# Mutating a nanobody against the peptide chaperone PqqD

The surface this nanobody covers is built mostly from helices, with an adjoining strand and loops, and mixes hydrophobic side chains with charged ones. It belongs to PqqD, a peptide chaperone of pyrroloquinoline quinone biosynthesis, here from an unclassified Caballeronia.

Target sequence: MNIPMARARPRLRAPFRIEWDAYRRTVAIVHPLGRAELNRSAGEILSLCDGTRALDDIIDALEARFHATGLAADVSRFIDEARSRGWLD

Starting nanobody: QVQLVESGGGLVQPGGSLRLSCAASRSISDMDRVGWYRQAPGKERESVASHILWDMKYYADSVKGRFTISRDNAKNTVYLQMNSLKPEDTAVYYCTTYDYEKGEYSWGQGTQVTVSS

All structures and effects are computed, by comparing predicted models of the interface, and none is measured. Nanobody numbering runs sequentially along the chain. Each mutant is made from, and compared with, the best design so far, called the reference.

## The CDR1 and CDR2 contacts

R33T in CDR1 with L53N in CDR2 is predicted to impair binding severely. In the reference, Arg33 forms a salt bridge with the target's Asp74, while Leu53 rests on its Ser41, Ile45 and Phe78. The mutant has no reliable placement, and either change could be responsible.

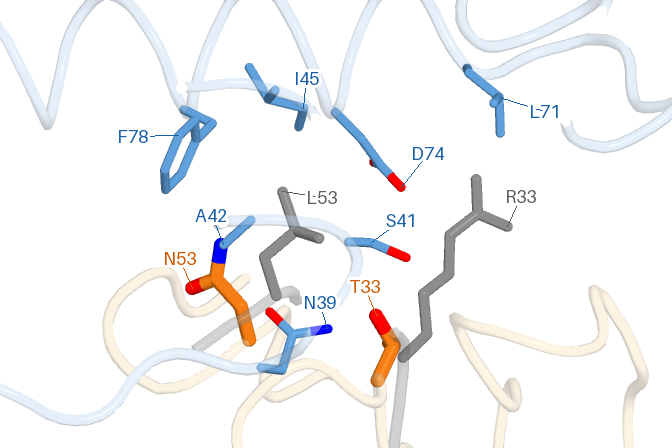
R33T and L53N overlaid on the reference pose near Ile45, Asp74 and Phe78, with old side chains gray, new ones orange and target residues blue. Dashes in these pictures mark polar contacts in a single prediction; the description keeps to bonds found in a majority of the models.

L53Q alone gives a far poorer predicted binder. No dependable pose emerges, plausibly because a polar amide is costly to bury against the target's Ile45 and Phe78.

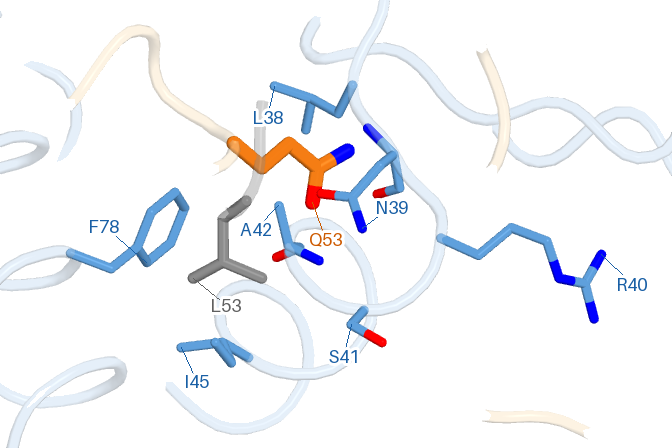
L53Q overlaid on the reference pose near target Ser41, Ile45 and Phe78.

With L53S, the modelled interface deteriorates sharply and docking is uncertain. Serine is both polar and short, so it probably leaves the same hydrophobic patch unfilled.

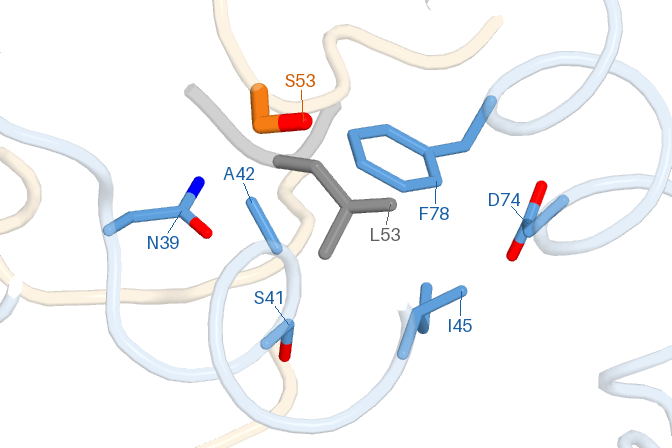
L53S beside target Ser41, Ile45 and Phe78.

The CDR2 double mutant W54Q, M56Y is expected to be a much weaker binder. Trp54 ordinarily spans the target's Leu38, Phe78, Glu81, Arg85 and Trp87, while Met56 lies on Arg77, Phe78 and Glu81. Losing a broad ring and stiffening its neighbour could each matter, but without a trustworthy pose they cannot be separated.

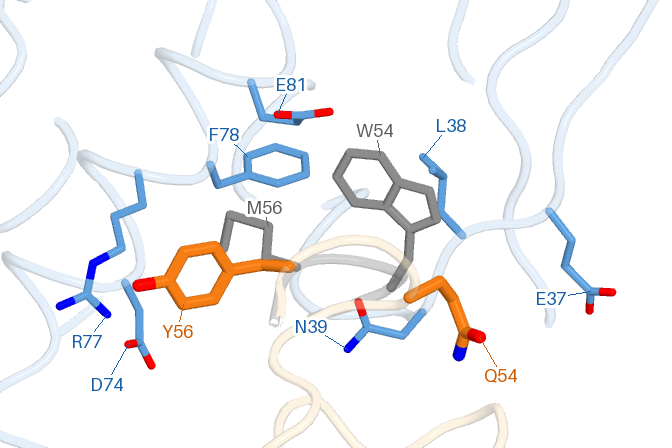
W54Q and M56Y overlaid on the reference pose near target Leu38, Phe78 and Glu81.

R33Y by itself is predicted to impair binding heavily. Neutral tyrosine cannot replace the salt bridge to the target's Asp74, which may be why the nanobody finds no clear position.

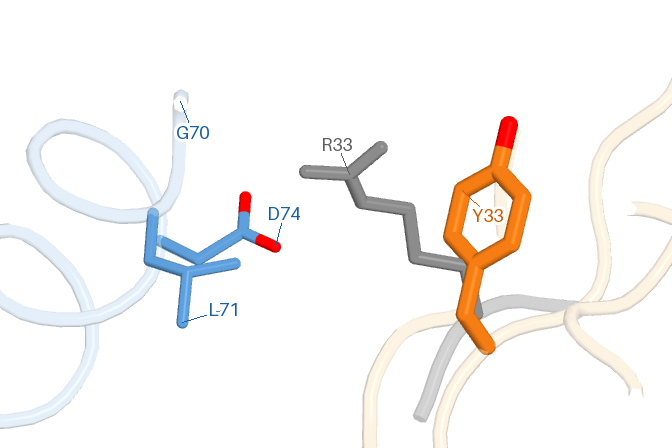
R33Y overlaid on the reference pose near target Leu71 and Asp74.

D30G, also in CDR1, makes a far poorer predicted binder. Asp30 lies against the target's Arg40 and hydrogen-bonds to its backbone. Glycine removes that side chain and may loosen the loop; the resulting pose is unreliable.

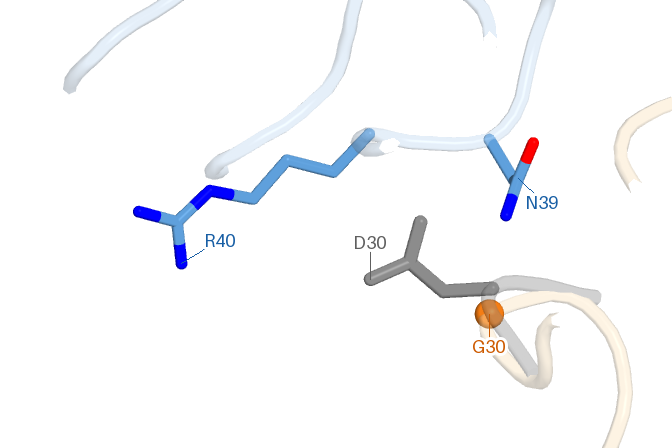
D30G beside target Asn39 and Arg40.

## CDR3 and the patch around Phe66

The modelled interface deteriorates greatly with Y100S in CDR3. Tyr100 covers the target's Ser41, Phe66, Leu71 and Asp74, and hydrogen-bonds to Asp74. Serine keeps a hydroxyl but lacks the ring's reach and surface, a likely reason no convincing complex forms.

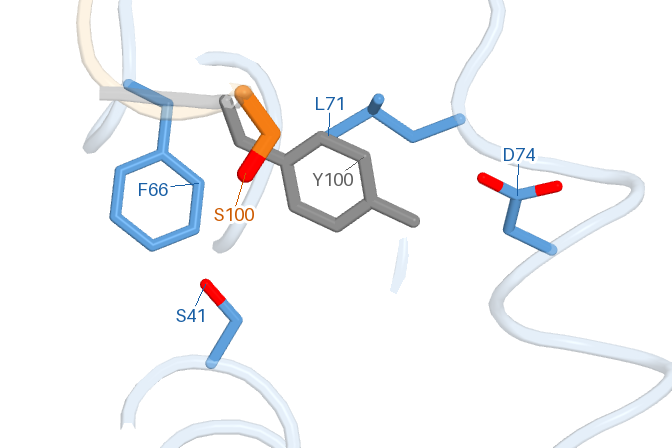
Y100S overlaid on the reference pose near target Phe66, Leu71 and Asp74.

Y100W with Y105R, both in CDR3, is predicted to improve binding, and this mutant becomes the reference. Trp100 gives up the hydrogen bond but keeps tyrosine's packing partners and reaches the target's Val75 as well. Position 105 makes no persistent contact before or after. The larger ring is the natural explanation, although neither mutation is tested alone.

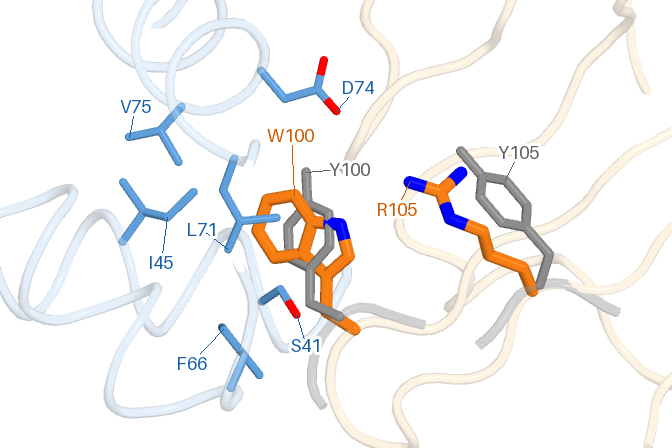
Y100W and Y105R, with target Phe66, Leu71, Asp74 and Val75.

## The strand edge and the neighbouring helices

W54R leaves predicted binding essentially unchanged and is not kept. In this reference, Trp54 touches the target's Leu38, Arg85 and Trp87 and hydrogen-bonds with Asn39 and the Glu37 backbone. Arginine instead forms a salt bridge with Glu37 and leans on Asn39, while the nanobody's Asp30 lets go of Arg40. Gains and losses appear to cancel.

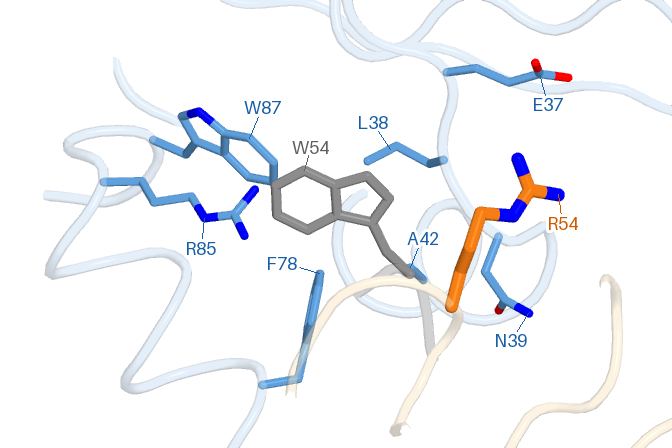
W54R near target Glu37, Leu38, Asn39 and Trp87.

L53I, together with E101R in CDR3, is expected to give a much weaker binder. Ile53 keeps the target's Phe78 but exchanges Ile45 for Ala42 and Asp74. Glu101 paired with the target's Arg65 while sitting near the like-charged Glu44; Arg101 pairs with Glu44 but approaches Arg40. Asp30 also loses its contacts. These trades do not clearly explain so large a drop.

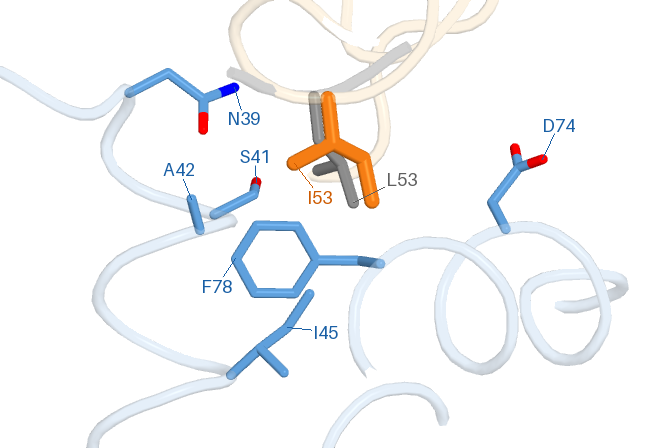
L53I near target Ala42, Ile45, Asp74 and Phe78.

M31S in CDR1 plus W54M is a far poorer predicted binder, with no settled pose. Met31 only grazes the target's Asn39, so suspicion falls on Met54, which offers neither tryptophan's broad ring nor arginine's charge. The pairing leaves that unproven.

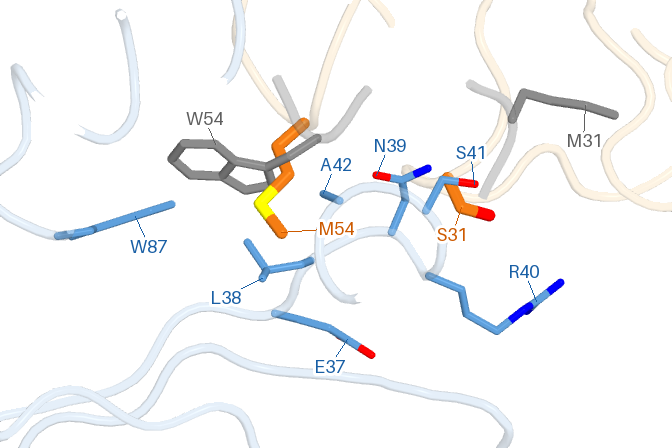
M31S and W54M overlaid on the reference pose near target Glu37, Asn39 and Trp87.

Combining I52P and L53F in CDR2 is predicted to impair binding drastically. Ile52 normally touches the target's Asp74, and Leu53 its Ile45 and Phe78. Proline restricts the backbone and phenylalanine needs more room, but the uncertain pose cannot show which matters.

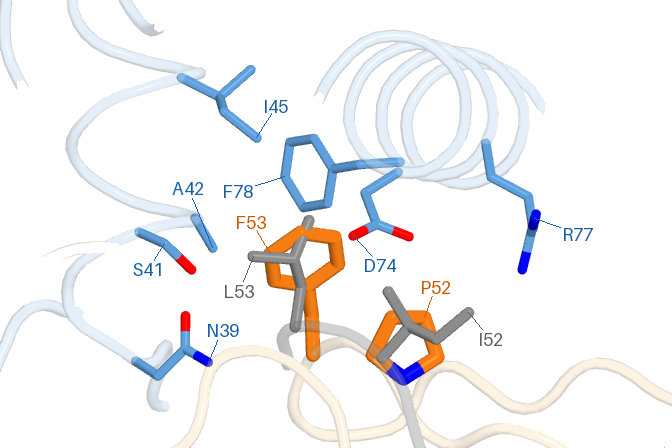
I52P and L53F near target Ile45, Asp74 and Phe78.

With W54P and Y58K, both in CDR2, the modelled interface deteriorates badly and no credible pose remains. Proline lacks both the ring and the backbone NH, which could cost the hydrogen bond to the target's Asn39. Tyr58 only brushes Arg77, though lysine would bring a like charge near it.

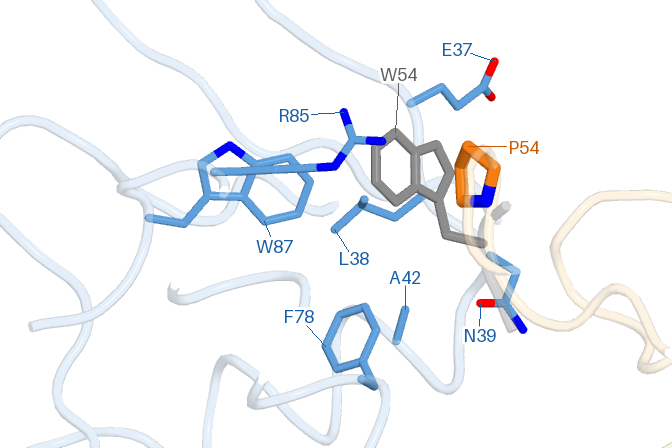
W54P overlaid on the reference pose near target Glu37, Leu38 and Asn39.

## The contacts around Arg65 and Asp74

The mutant carrying W100N and E101R is expected to be a far weaker binder. Small, polar asparagine is unlikely to cover the target's Phe66, Leu71 and Val75 as tryptophan does, and Arg101 forfeits the salt bridge to Arg65. Either could account for the ill-defined docking.

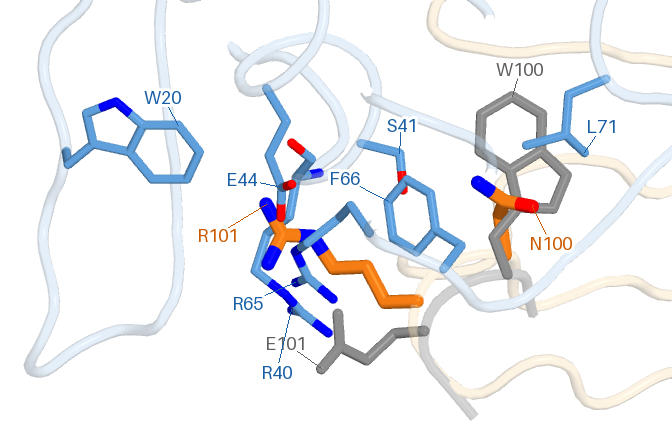
W100N and E101R overlaid on the reference pose near target Glu44, Arg65, Phe66 and Leu71.

R33Y, now on the Trp100 reference, again gives a much poorer predicted binder with no reliable pose. The altered CDR3 apparently cannot make up for losing the charge pair with the target's Asp74.

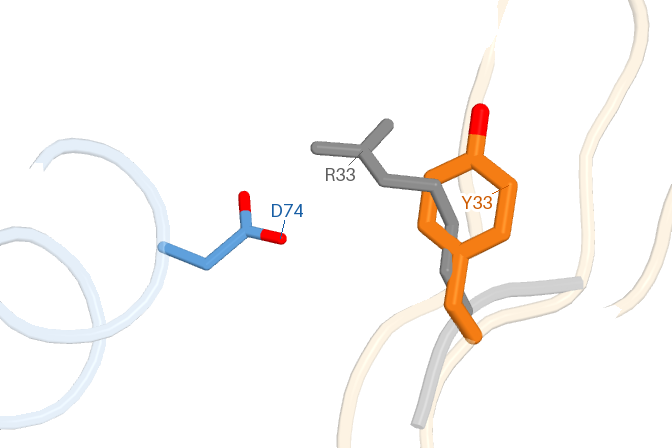
R33Y overlaid on the reference pose beside target Asp74.

## CDR2 and the surface around Phe78

L53F alone is expected to be a stronger binder and becomes the reference. Where leucine touches the target's Ile45 and Phe78, phenylalanine adds Asn39, Ser41, Ala42 and Asp74, probably filling the space between the helices more completely. This points to Pro52 as the problem in the earlier pair. The nanobody's Asp30 loses its contacts here, so they seem dispensable in this setting.

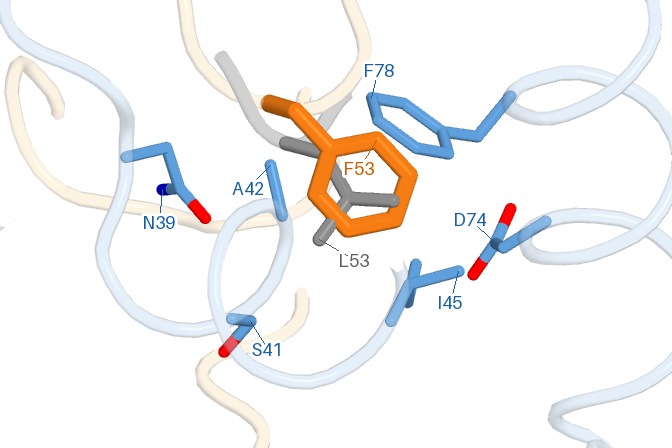
L53F among target Asn39, Ser41, Ala42, Ile45, Asp74 and Phe78.

M56F is predicted to impair binding. Met56 now lies across the target's Phe78, Glu81, Arg85 and Trp87; phenylalanine keeps these and adds Leu38, but the nanobody's Trp100 loses touch with Asp74. The rigid ring may shift the fit, so more local contact need not help.

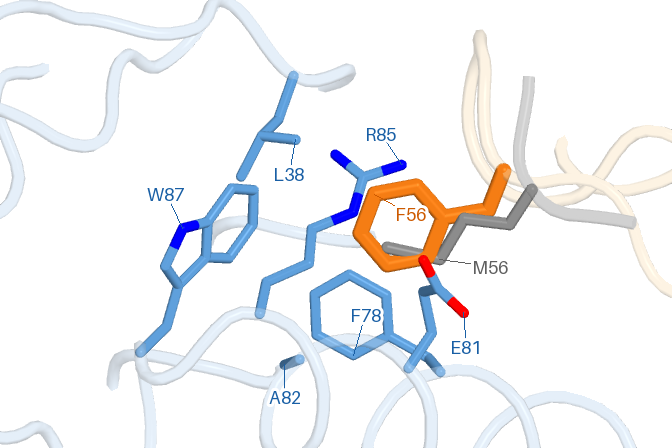
M56F near target Leu38, Phe78, Glu81, Arg85 and Trp87.

M56W makes a far poorer predicted binder, with no dependable placement. The still larger ring fits the inference that this site prefers a slender, flexible chain.

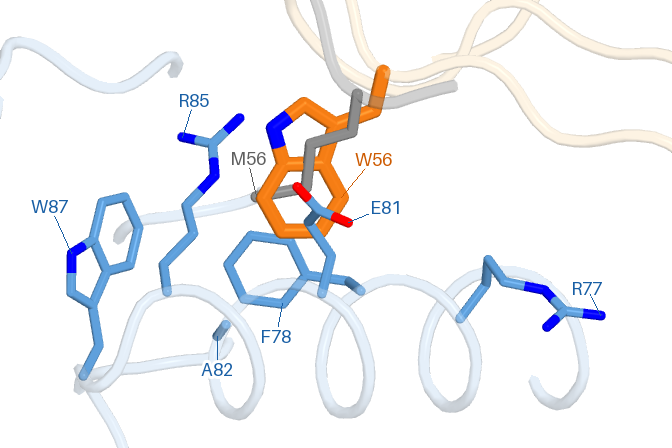
M56W near target Phe78, Glu81, Arg85 and Trp87.

When W54R is made on the Phe53 reference, the modelled interface improves, and the mutation is kept. Here Trp54 rests on the target's Glu37, Leu38 and Asn39, no longer reaching Arg85 or Trp87. Arginine lies along Glu37 and forms a salt bridge with it. The same mutation is neutral beside Leu53, so Phe53 may leave tryptophan with less to contribute.

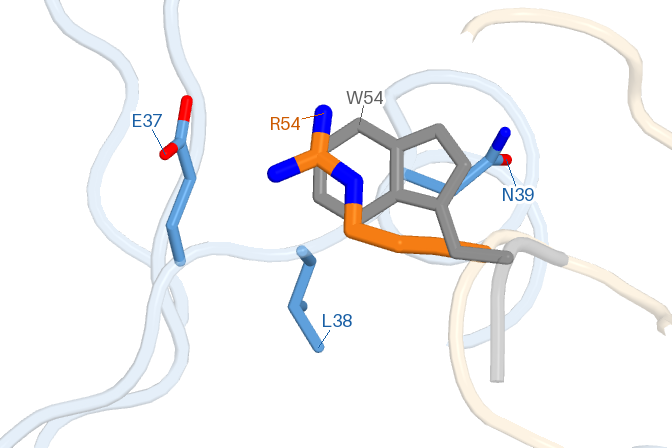
W54R beside target Glu37, Leu38 and Asn39.

## What the PqqD surface asks of a binder

The best design carries L53F, W54R, Y100W and Y105R. It is expected to be a much stronger binder than the starting nanobody, and its interface is modelled with confidence.

Its sequence: QVQLVESGGGLVQPGGSLRLSCAASRSISDMDRVGWYRQAPGKERESVASHIFRDMKYYADSVKGRFTISRDNAKNTVYLQMNSLKPEDTAVYYCTTYDWEKGERSWGQGTQVTVSS

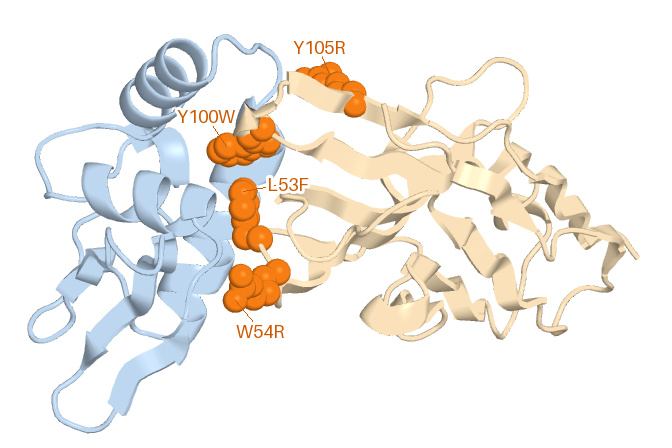
The whole complex, with the target pale blue, the nanobody pale orange and the mutated side chains as orange spheres.

The predictions favor two aromatic anchors: Phe53 against the target's Ala42, Ile45 and Phe78, and Trp100 against its Ile45, Phe66, Leu71 and Val75. Beside them, they favor flexible Met56 over the target's Phe78 and Trp87, and positive charges facing its acids, with Arg33 at Asp74 and, once Phe53 is present, Arg54 at Glu37.

The nanobody's Asp32 hydrogen-bonds to Asn39 and Ser41, Glu101 pairs with Arg65, and Arg105 hydrogen-bonds to the Thr69 backbone, though their individual worth is untested.

The models argue against small or polar aliphatic side chains at 53 and 100, aromatic rings at 56, tyrosine at 33 and glycine at 30. Proline in CDR2 and charge reversal at 101 also look unfavorable, although both appear only alongside other mutations.